User: The target is a DUF1871 domain-containing protein from Bacteroidota.

Target sequence: MTFSEKKIYDAIDLILWEDWDPIGINDNENIRDEYQGYTPLIFRLKMQGADEVKISKYLFELAWENMGMTSDMEHCRFVAHKIFEI

Starting minibinder: SNLLSPEEQFEEDIEKVENTFVIATTRILRNFERNKAAIEEQHAGAPEEELMAALRKLVAKTEQLLARAERQRKEQKRKAVRKLLSN

The predicted pose of the binder on its target:
């Protein structure tokens, strides 16, 4: 992994915690690792050149399928935009 | 057949809703246990009242998250009913 790729990976890791947070637990540093299993998945999607629509749909589906949480698609688009702009 | 009747699709939709509810509540309760253990360690040797105040906040937050999961479960079931009735 290159230095630039590492910076993108770390930015995604932070965005998933600070902004995505589909369970609503980012006030609890004791469980900071909750979303880190998804970081490699989103990173791969970013590196493949996915657009904001694709990223936002993927975030929505991950929350529902893996965590049982329904999400606001407008929020997923906001998070996806931040990821796309890295 | 590769196609389900409306009634069969409804049964699958309800099963999916129940399974995702179990996924959500299981994660919430595991996060509760991890937070509880950390709070207890962080308050080792601290006054009992400080520990109990922190645990009450954690319990209140956990109840809020479980209530949200229940609201989502109910809404997803209503969605499944509306889908069935539209067929």
């Amino acid at each position: 992994m290159t230095f630039s790729e590492k910076k993108i990976y770390d930015a995604i890791d932070l965005i998933l915690w600070e902004d995505w947070d589909p369970i609503g637990i980012n006030d609890n540093e004791n469980i900071r690792d909750e979303y880190q299993g998804y970081t490699p998945l989103i990173f791969r999607l970013k590196m493949q050149g996915a657009d904001e629509v694709k990223i936002s749909k993927y975030l929505f589906e991950l929350a529902w399928e893996n965590m049982g949480m329904t999400s606001d698609m407008e929020h997923c688009r906001f998070v996806a935009h931040k990821i796309f702009e890295i | 057949s590769n196609l389900l009747s409306p009634e069969e699709q409804f049964e699958e939709d309800i099963e999916k809703v129940e399974n995702t509810f179990v996924i959500a509540t299981t994660r919430i309760l595991r996060n509760f246990e991890r937070n509880k253990a950390a709070i207890e360690e962080q308050h080792a040797g601290a006054p009992e009242e400080e520990l109990m105040a922190a645990l009450r906040k954690l319990v209140a937050k956990t109840e809020q998250l479980l209530a949200r999961a229940e609201r989502q479960r109910k809404e997803q079931k209503r969605k499944a009913v509306r889908k069935l009735l539209s067929n």

All structures and binding outcomes here are computed predictions, not laboratory measurements.

Is the T20->I variant predicted to bind the target worse than the starting design?

Reply: Yes, it is predicted to be worse. On the binder's first helix, T20 rests against target W64. Isoleucine keeps that contact and also reaches target G68, while binder Q76 loses touch with target T70. With other contacts gained elsewhere, the pattern does not clearly explain the decline. The starting design remains the incumbent.

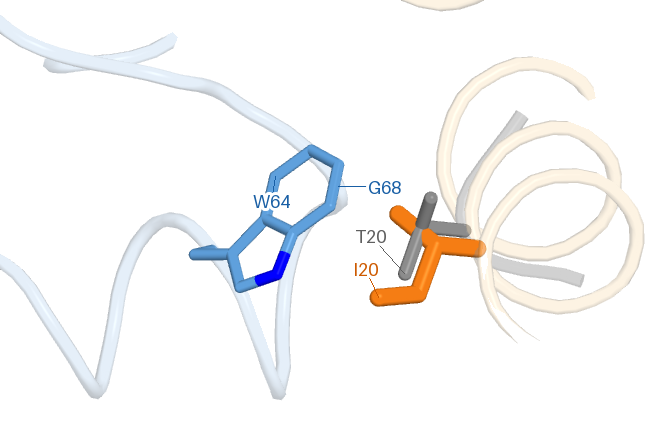
T20->I beside target W64 and G68, with the old side chain in gray, the new one in orange and target residues in blue. In every panel, a dashed line is a polar contact in that particular model; the description keeps to bonds found in a majority of the models.

User: True or false: A24->I + N31->E + Q72->K weakens predicted binding.

Reply: True, it is predicted to become far weaker. In the incumbent, binder A24 lies against target G68, binder N31 against target I31, and binder Q72 hydrogen-bonds to target T70. The variant cannot be placed reliably on the target, so there are no new contacts to compare, and no single edit can be blamed from this result.

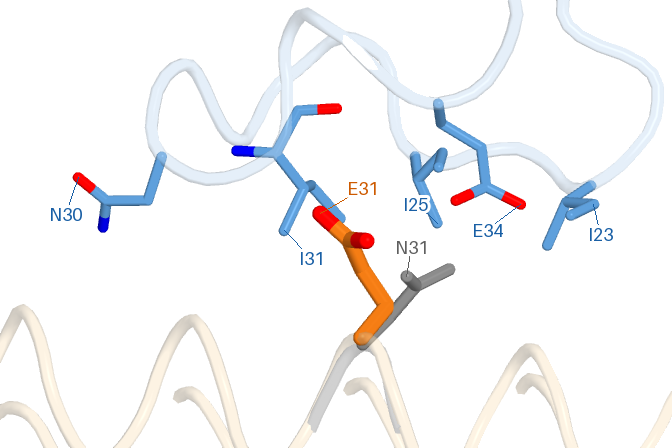
N31->E, with the variant overlaid on the incumbent's pose, near target I23, I25, N30, I31 and E34.

User: Would N31->L be expected to hurt how this binder sticks to the target?

Reply: No, it is actually predicted to help. Leucine keeps this first-helix position's contact with target I31 and adds one with target E34. Binder R34 also gains a salt bridge to target E34, though binder K61 loses its bridge to target D27. A nonpolar side chain probably suits the target's isoleucine better than a polar amide does. N31->L is carried forward.

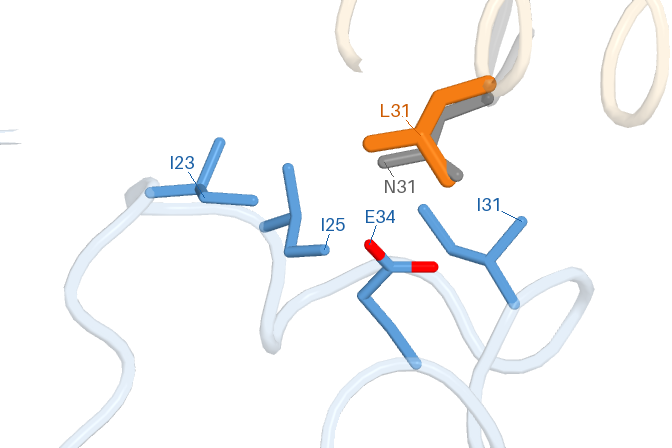
N31->L among target I23, I25, I31 and E34.

User: Is the R68->K variant a worse predicted binder than the incumbent?

Reply: No, it is predicted to be equivalent. From the binder's second helix, R68 hydrogen-bonds to the backbone of target P22, I23 and T70 and leans on target M69. Lysine keeps all but the T70 bond, suggesting that another long, positive donor can do much the same job. The incumbent keeps arginine.

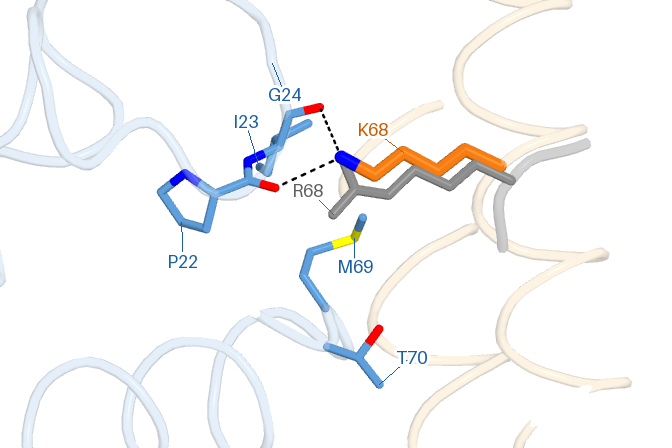
R68->K with target P22, I23, G24, M69 and T70.

User: True or false: Q42->N makes this a weaker binder in the predictions.

Reply: True, predicted binding becomes much weaker. Binder Q42, on the first helix, hydrogen-bonds to target N30, whereas asparagine only grazes it. The amide is the same but the side chain is one carbon shorter, so the likely problem is reach. Glutamine stays.

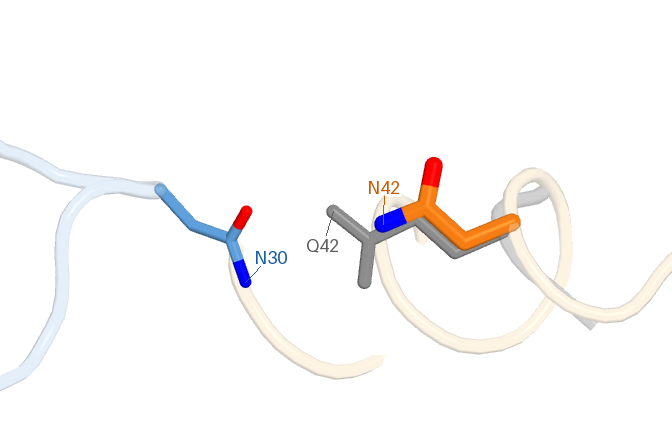
Q42->N next to target N30.

User: Would N35->S hurt the binder's modelled hold on the target?

Reply: No, it is expected to help. In the incumbent, binder N35 on the first helix hydrogen-bonds to target N28, and serine does the same. The smaller side chain may fit more easily beside this target loop, but the contacts do not explain the gain. N35->S joins N31->L in the incumbent.

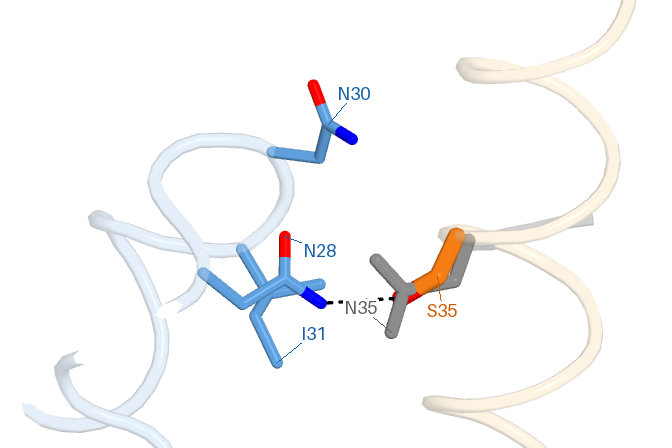
N35->S beside target N28, N30 and I31.

User: Is the Q72->K variant expected to bind worse than the incumbent?

Reply: Yes, it is predicted to be worse. Binder Q72, on the second helix, hydrogen-bonds to the backbone of target G68 and T70 and to the T70 side chain, while nestling against target M69 and T70. Lysine merely brushes T70, and binder R68 and Q76 lose contacts too. An amide can both donate and accept hydrogen bonds, which probably suits this loop better than lysine, a donor only. The edit is dropped.

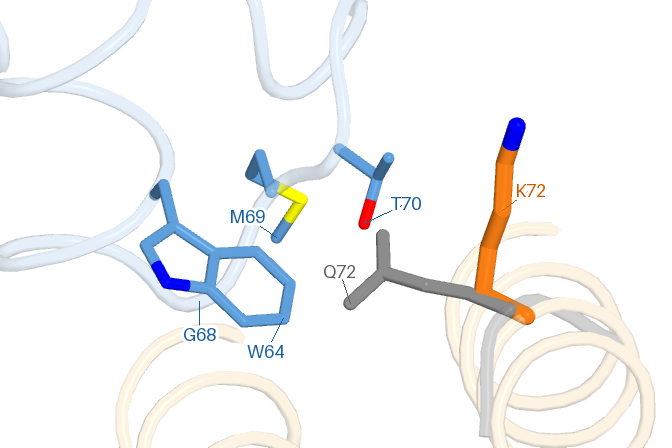
Q72->K with target W64, G68, M69 and T70.

User: True or false: L31->R lowers the predicted affinity.

Reply: True, it is predicted to fall sharply. Like leucine, arginine touches target I31 and E34, and it adds a salt bridge to E34. However, binder R34 loses its own bridge to that glutamate, and binder R27 loses contact with target I23. The new bridge seems only to replace an old one while bringing a charge into a largely nonpolar patch. Leucine stays.

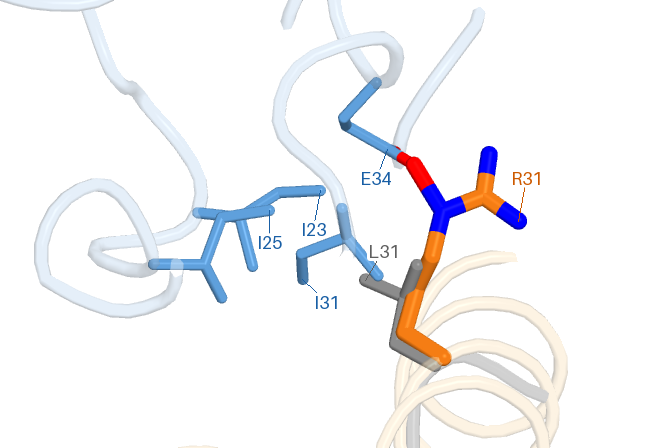
L31->R among target I23, I25, I31 and E34.

User: Would the opposite charge, L31->E, hurt predicted binding?

Reply: Yes, it is predicted to hurt badly. Glutamate still touches target I31 and E34, but places its negative charge close to that of E34, and binder R27, R68 and Q72 each lose some contact. Repulsion probably contributes, but with both charges faring poorly, the broader inference is that this site prefers a nonpolar residue. The incumbent is unchanged.

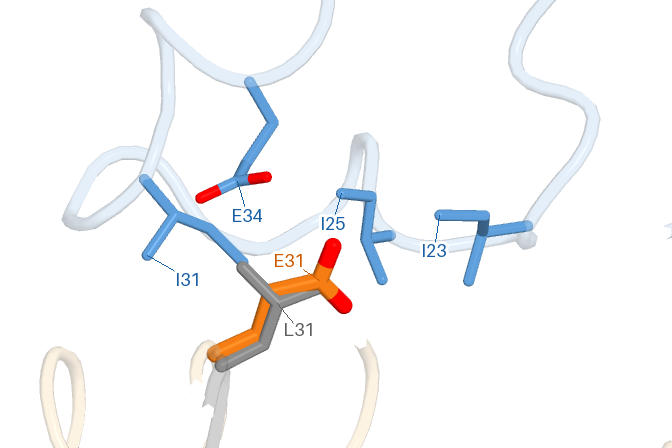
L31->E among target I23, I25, I31 and E34.

User: Is K16->E + K61->F + R68->K predicted to bind worse than the incumbent?

Reply: Yes, far worse in the prediction. Binder position 16 trades a salt bridge with target E65 for a hydrogen bond and packing with target W64. On the second helix, binder K61 gives up its salt bridge to target D27 and its bond to the target G24 backbone, and phenylalanine lies against target I25 and N28 instead. Binder K68 retains only the backbone bonds to target P22 and I23. Since R68->K alone is neutral in the earlier design, suspicion falls on the other edits, but neither is isolated. None is kept.

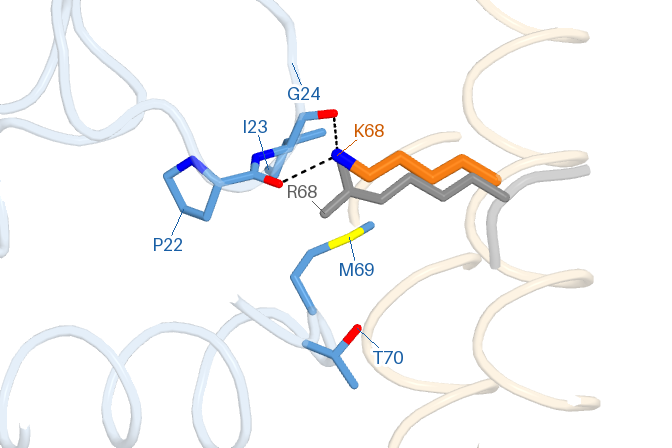
R68->K from the combined variant, with target P22, I23, G24, M69 and T70.

User: True or false: R27->Y makes computed binding weaker.

Reply: True, it is computed to be much weaker. Binder R27, on the first helix, touches target I23 and M67, forms a salt bridge with target E34 and bonds to the target N66 backbone. Tyrosine still touches I23 and M67, but meets E34 through packing and a hydrogen bond and loses the N66 bond. Its rigid ring may fit poorly here, or the lost interactions may go uncompensated. The edit is not kept.

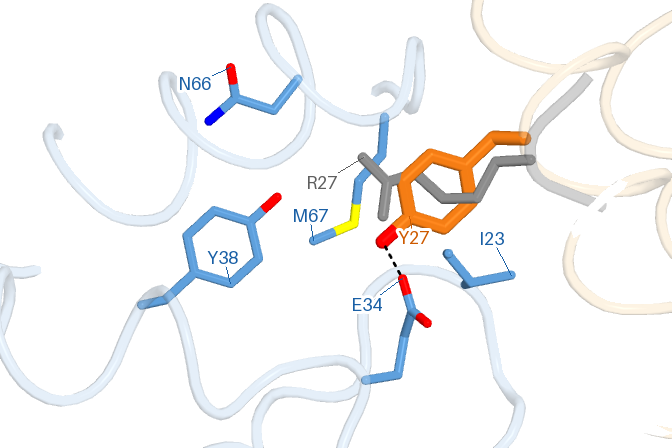
R27->Y surrounded by target I23, E34, Y38, N66 and M67.

User: Would Q72->Y be expected to hurt how the binder sticks?

Reply: Yes, it is predicted to hurt a great deal. Tyrosine settles against target W64 and T70 but makes none of glutamine's hydrogen bonds to target G68 and T70. Binder R68 also loses its hold on target M69 and T70. As with lysine here, the lost hydrogen bonds are a likely cause, so glutamine stays.

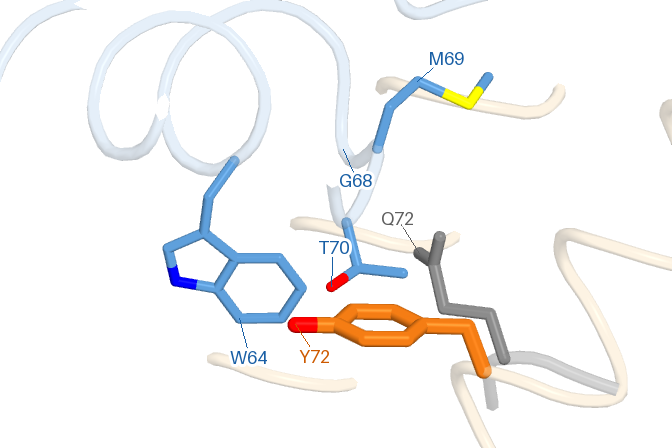
Q72->Y with target W64, G68, M69 and T70.

User: Is the Q76->E variant worse than the incumbent in predicted binding?

Reply: No, the two are predicted to be about equal. At this second-helix position, glutamine and glutamate both rest against target W64 and T70. Their similar shape seems to matter more than their difference in charge. The incumbent is unchanged.

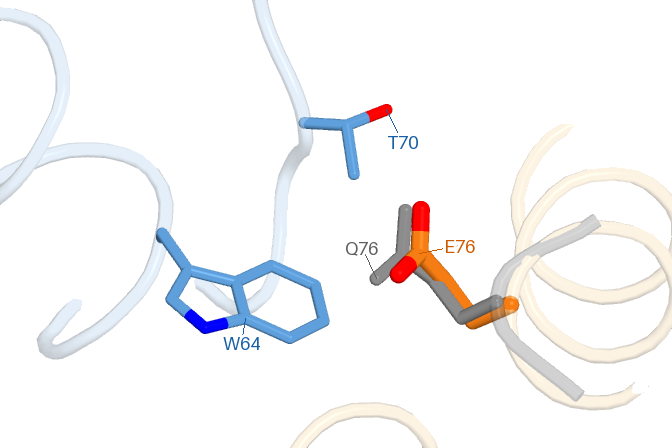
Q76->E beside target W64 and T70.

User: True or false: R68->K alone, now with binder S35 in place, weakens predicted binding.

Reply: False; predicted binding barely shifts. Lysine keeps the backbone bond to target P22 and the contact with target M69, but loses the bonds to target I23 and T70, while binder L31 reaches target I25. Arginine's full set of bonds appears dispensable, but lysine brings no gain and is not adopted.

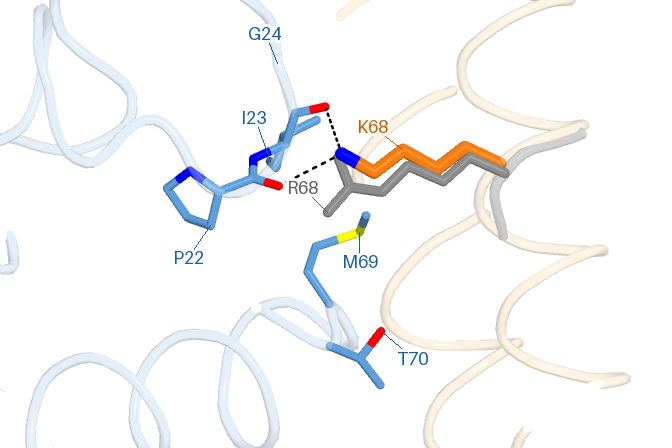
R68->K near target P22, I23, G24, M69 and T70.

User: Would T20->Y hurt the binder's predicted grip?

Reply: No, it is predicted to have no real effect. Threonine touches target W64 and G68, whereas tyrosine touches target W64 and E65. Binder K16 loses its salt bridge to target E65 as binder R30 gains one to target E34, so the changes may cancel. Because tyrosine is tolerated, size alone cannot explain isoleucine's poorer result here. The incumbent stands.

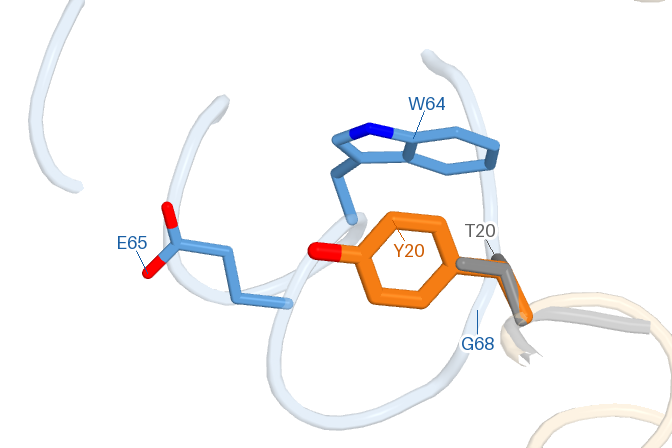
T20->Y beside target W64, E65 and G68.

User: Is the I39->S variant predicted to bind worse than the incumbent?

Reply: Yes, it is predicted to be far worse. Both isoleucine and serine at this first-helix position make only glancing contact with target N30, so the interface contacts do not explain the drop. Isoleucine may support the binder's own fold, though that is conjecture. It stays in the incumbent.

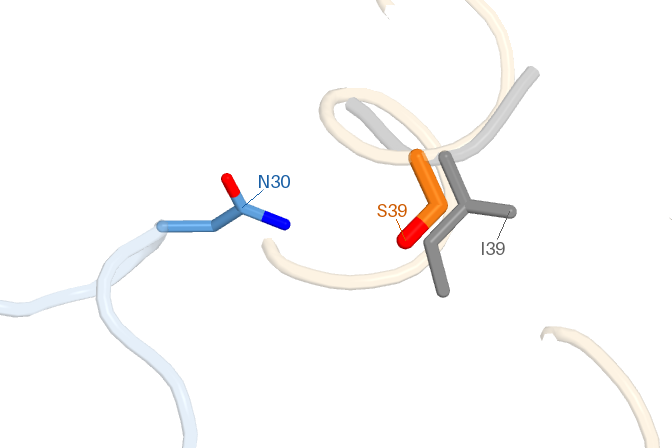
I39->S near target N30.

User: True or false: T20->A + R27->I + Q76->E makes the binder weaker in the predictions.

Reply: False, it is predicted to become a stronger binder. Binder A20 keeps threonine's contacts with target W64 and G68. Binder I27 holds on to target M67 but gives up arginine's interactions with target I23, E34 and N66. Binder E76 touches target T70 and no longer W64.

Elsewhere, binder R30 forms a salt bridge with target E34, binder I23 reaches target G68 and binder L31 reaches target I25, while binder K16 loses its bridge to target E65 and binder R68 its bond to target T70. Binder R30 may take over the charge pairing, leaving position 27 free to be nonpolar. Q76->E is neutral alone and the other edits are not isolated, so the credit belongs to the combination. All three are carried forward.

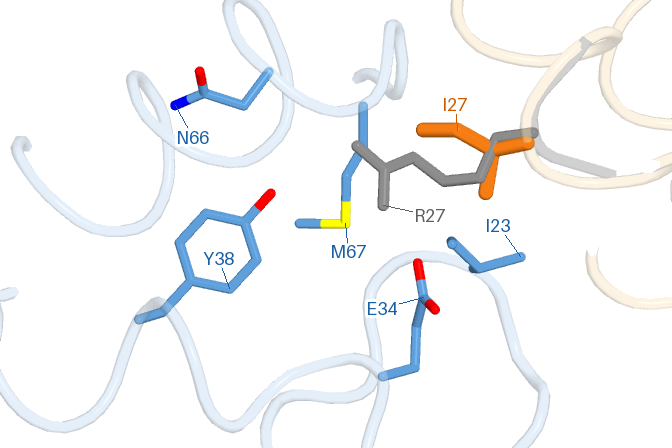
R27->I from the combined variant, with target I23, E34, Y38, N66 and M67.

User: Which design is best overall, and what does this target want from a binder?

Reply: The best carries T20->A + R27->I + N31->L + N35->S + Q76->E. It is predicted to bind far better than the start, and its interface is modelled with confidence.

Final sequence: SNLLSPEEQFEEDIEKVENAFVIATTIILRLFERSKAAIEEQHAGAPEEELMAALRKLVAKTEQLLARAERQRKEEKRKAVRKLLSN

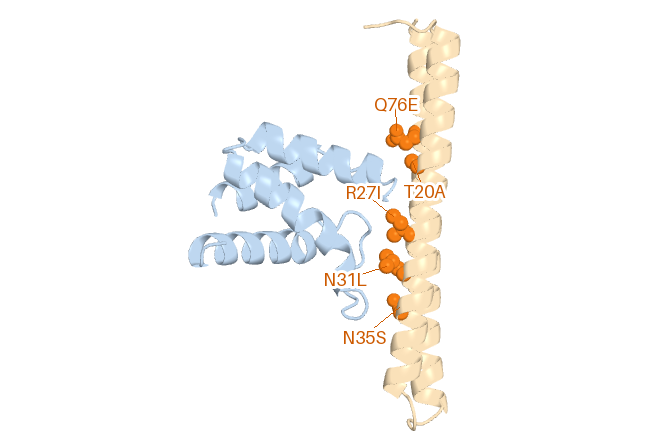
The whole final complex, with the target in pale blue, the binder in pale orange and side chains that differ from the start as orange spheres.

The predictions favor a nonpolar stretch along the binder's first helix. Binder A20, I23, A24 and I27 together cover target W64, M67 and G68, and binder L31 meets target I25, I31 and E34. Leucine at 31 is especially well supported, beating asparagine and far outdoing arginine and glutamate.

Around that stretch, they favor polar side chains with suitable reach: serine at binder 35 for target N28, glutamine at 42 for target N30, and glutamine at 72 for the target loop from G68 to T70. Positive binder residues meet the target's acids, with R30 and R34 pairing with target E34, R34 also with target D33, and K61 with target D27. Binder position 68 accepts arginine or lysine for bonding to the target backbone, and 76 accepts glutamine or glutamate.

On the binder, the predictions argue against a charge at 31, isoleucine at 20, tyrosine at 27, a shorter amide at 42, and lysine or tyrosine at 72. They also suggest caution in replacing K16 and K61 together, and they favor keeping isoleucine over serine at 39, even though it hardly meets the target.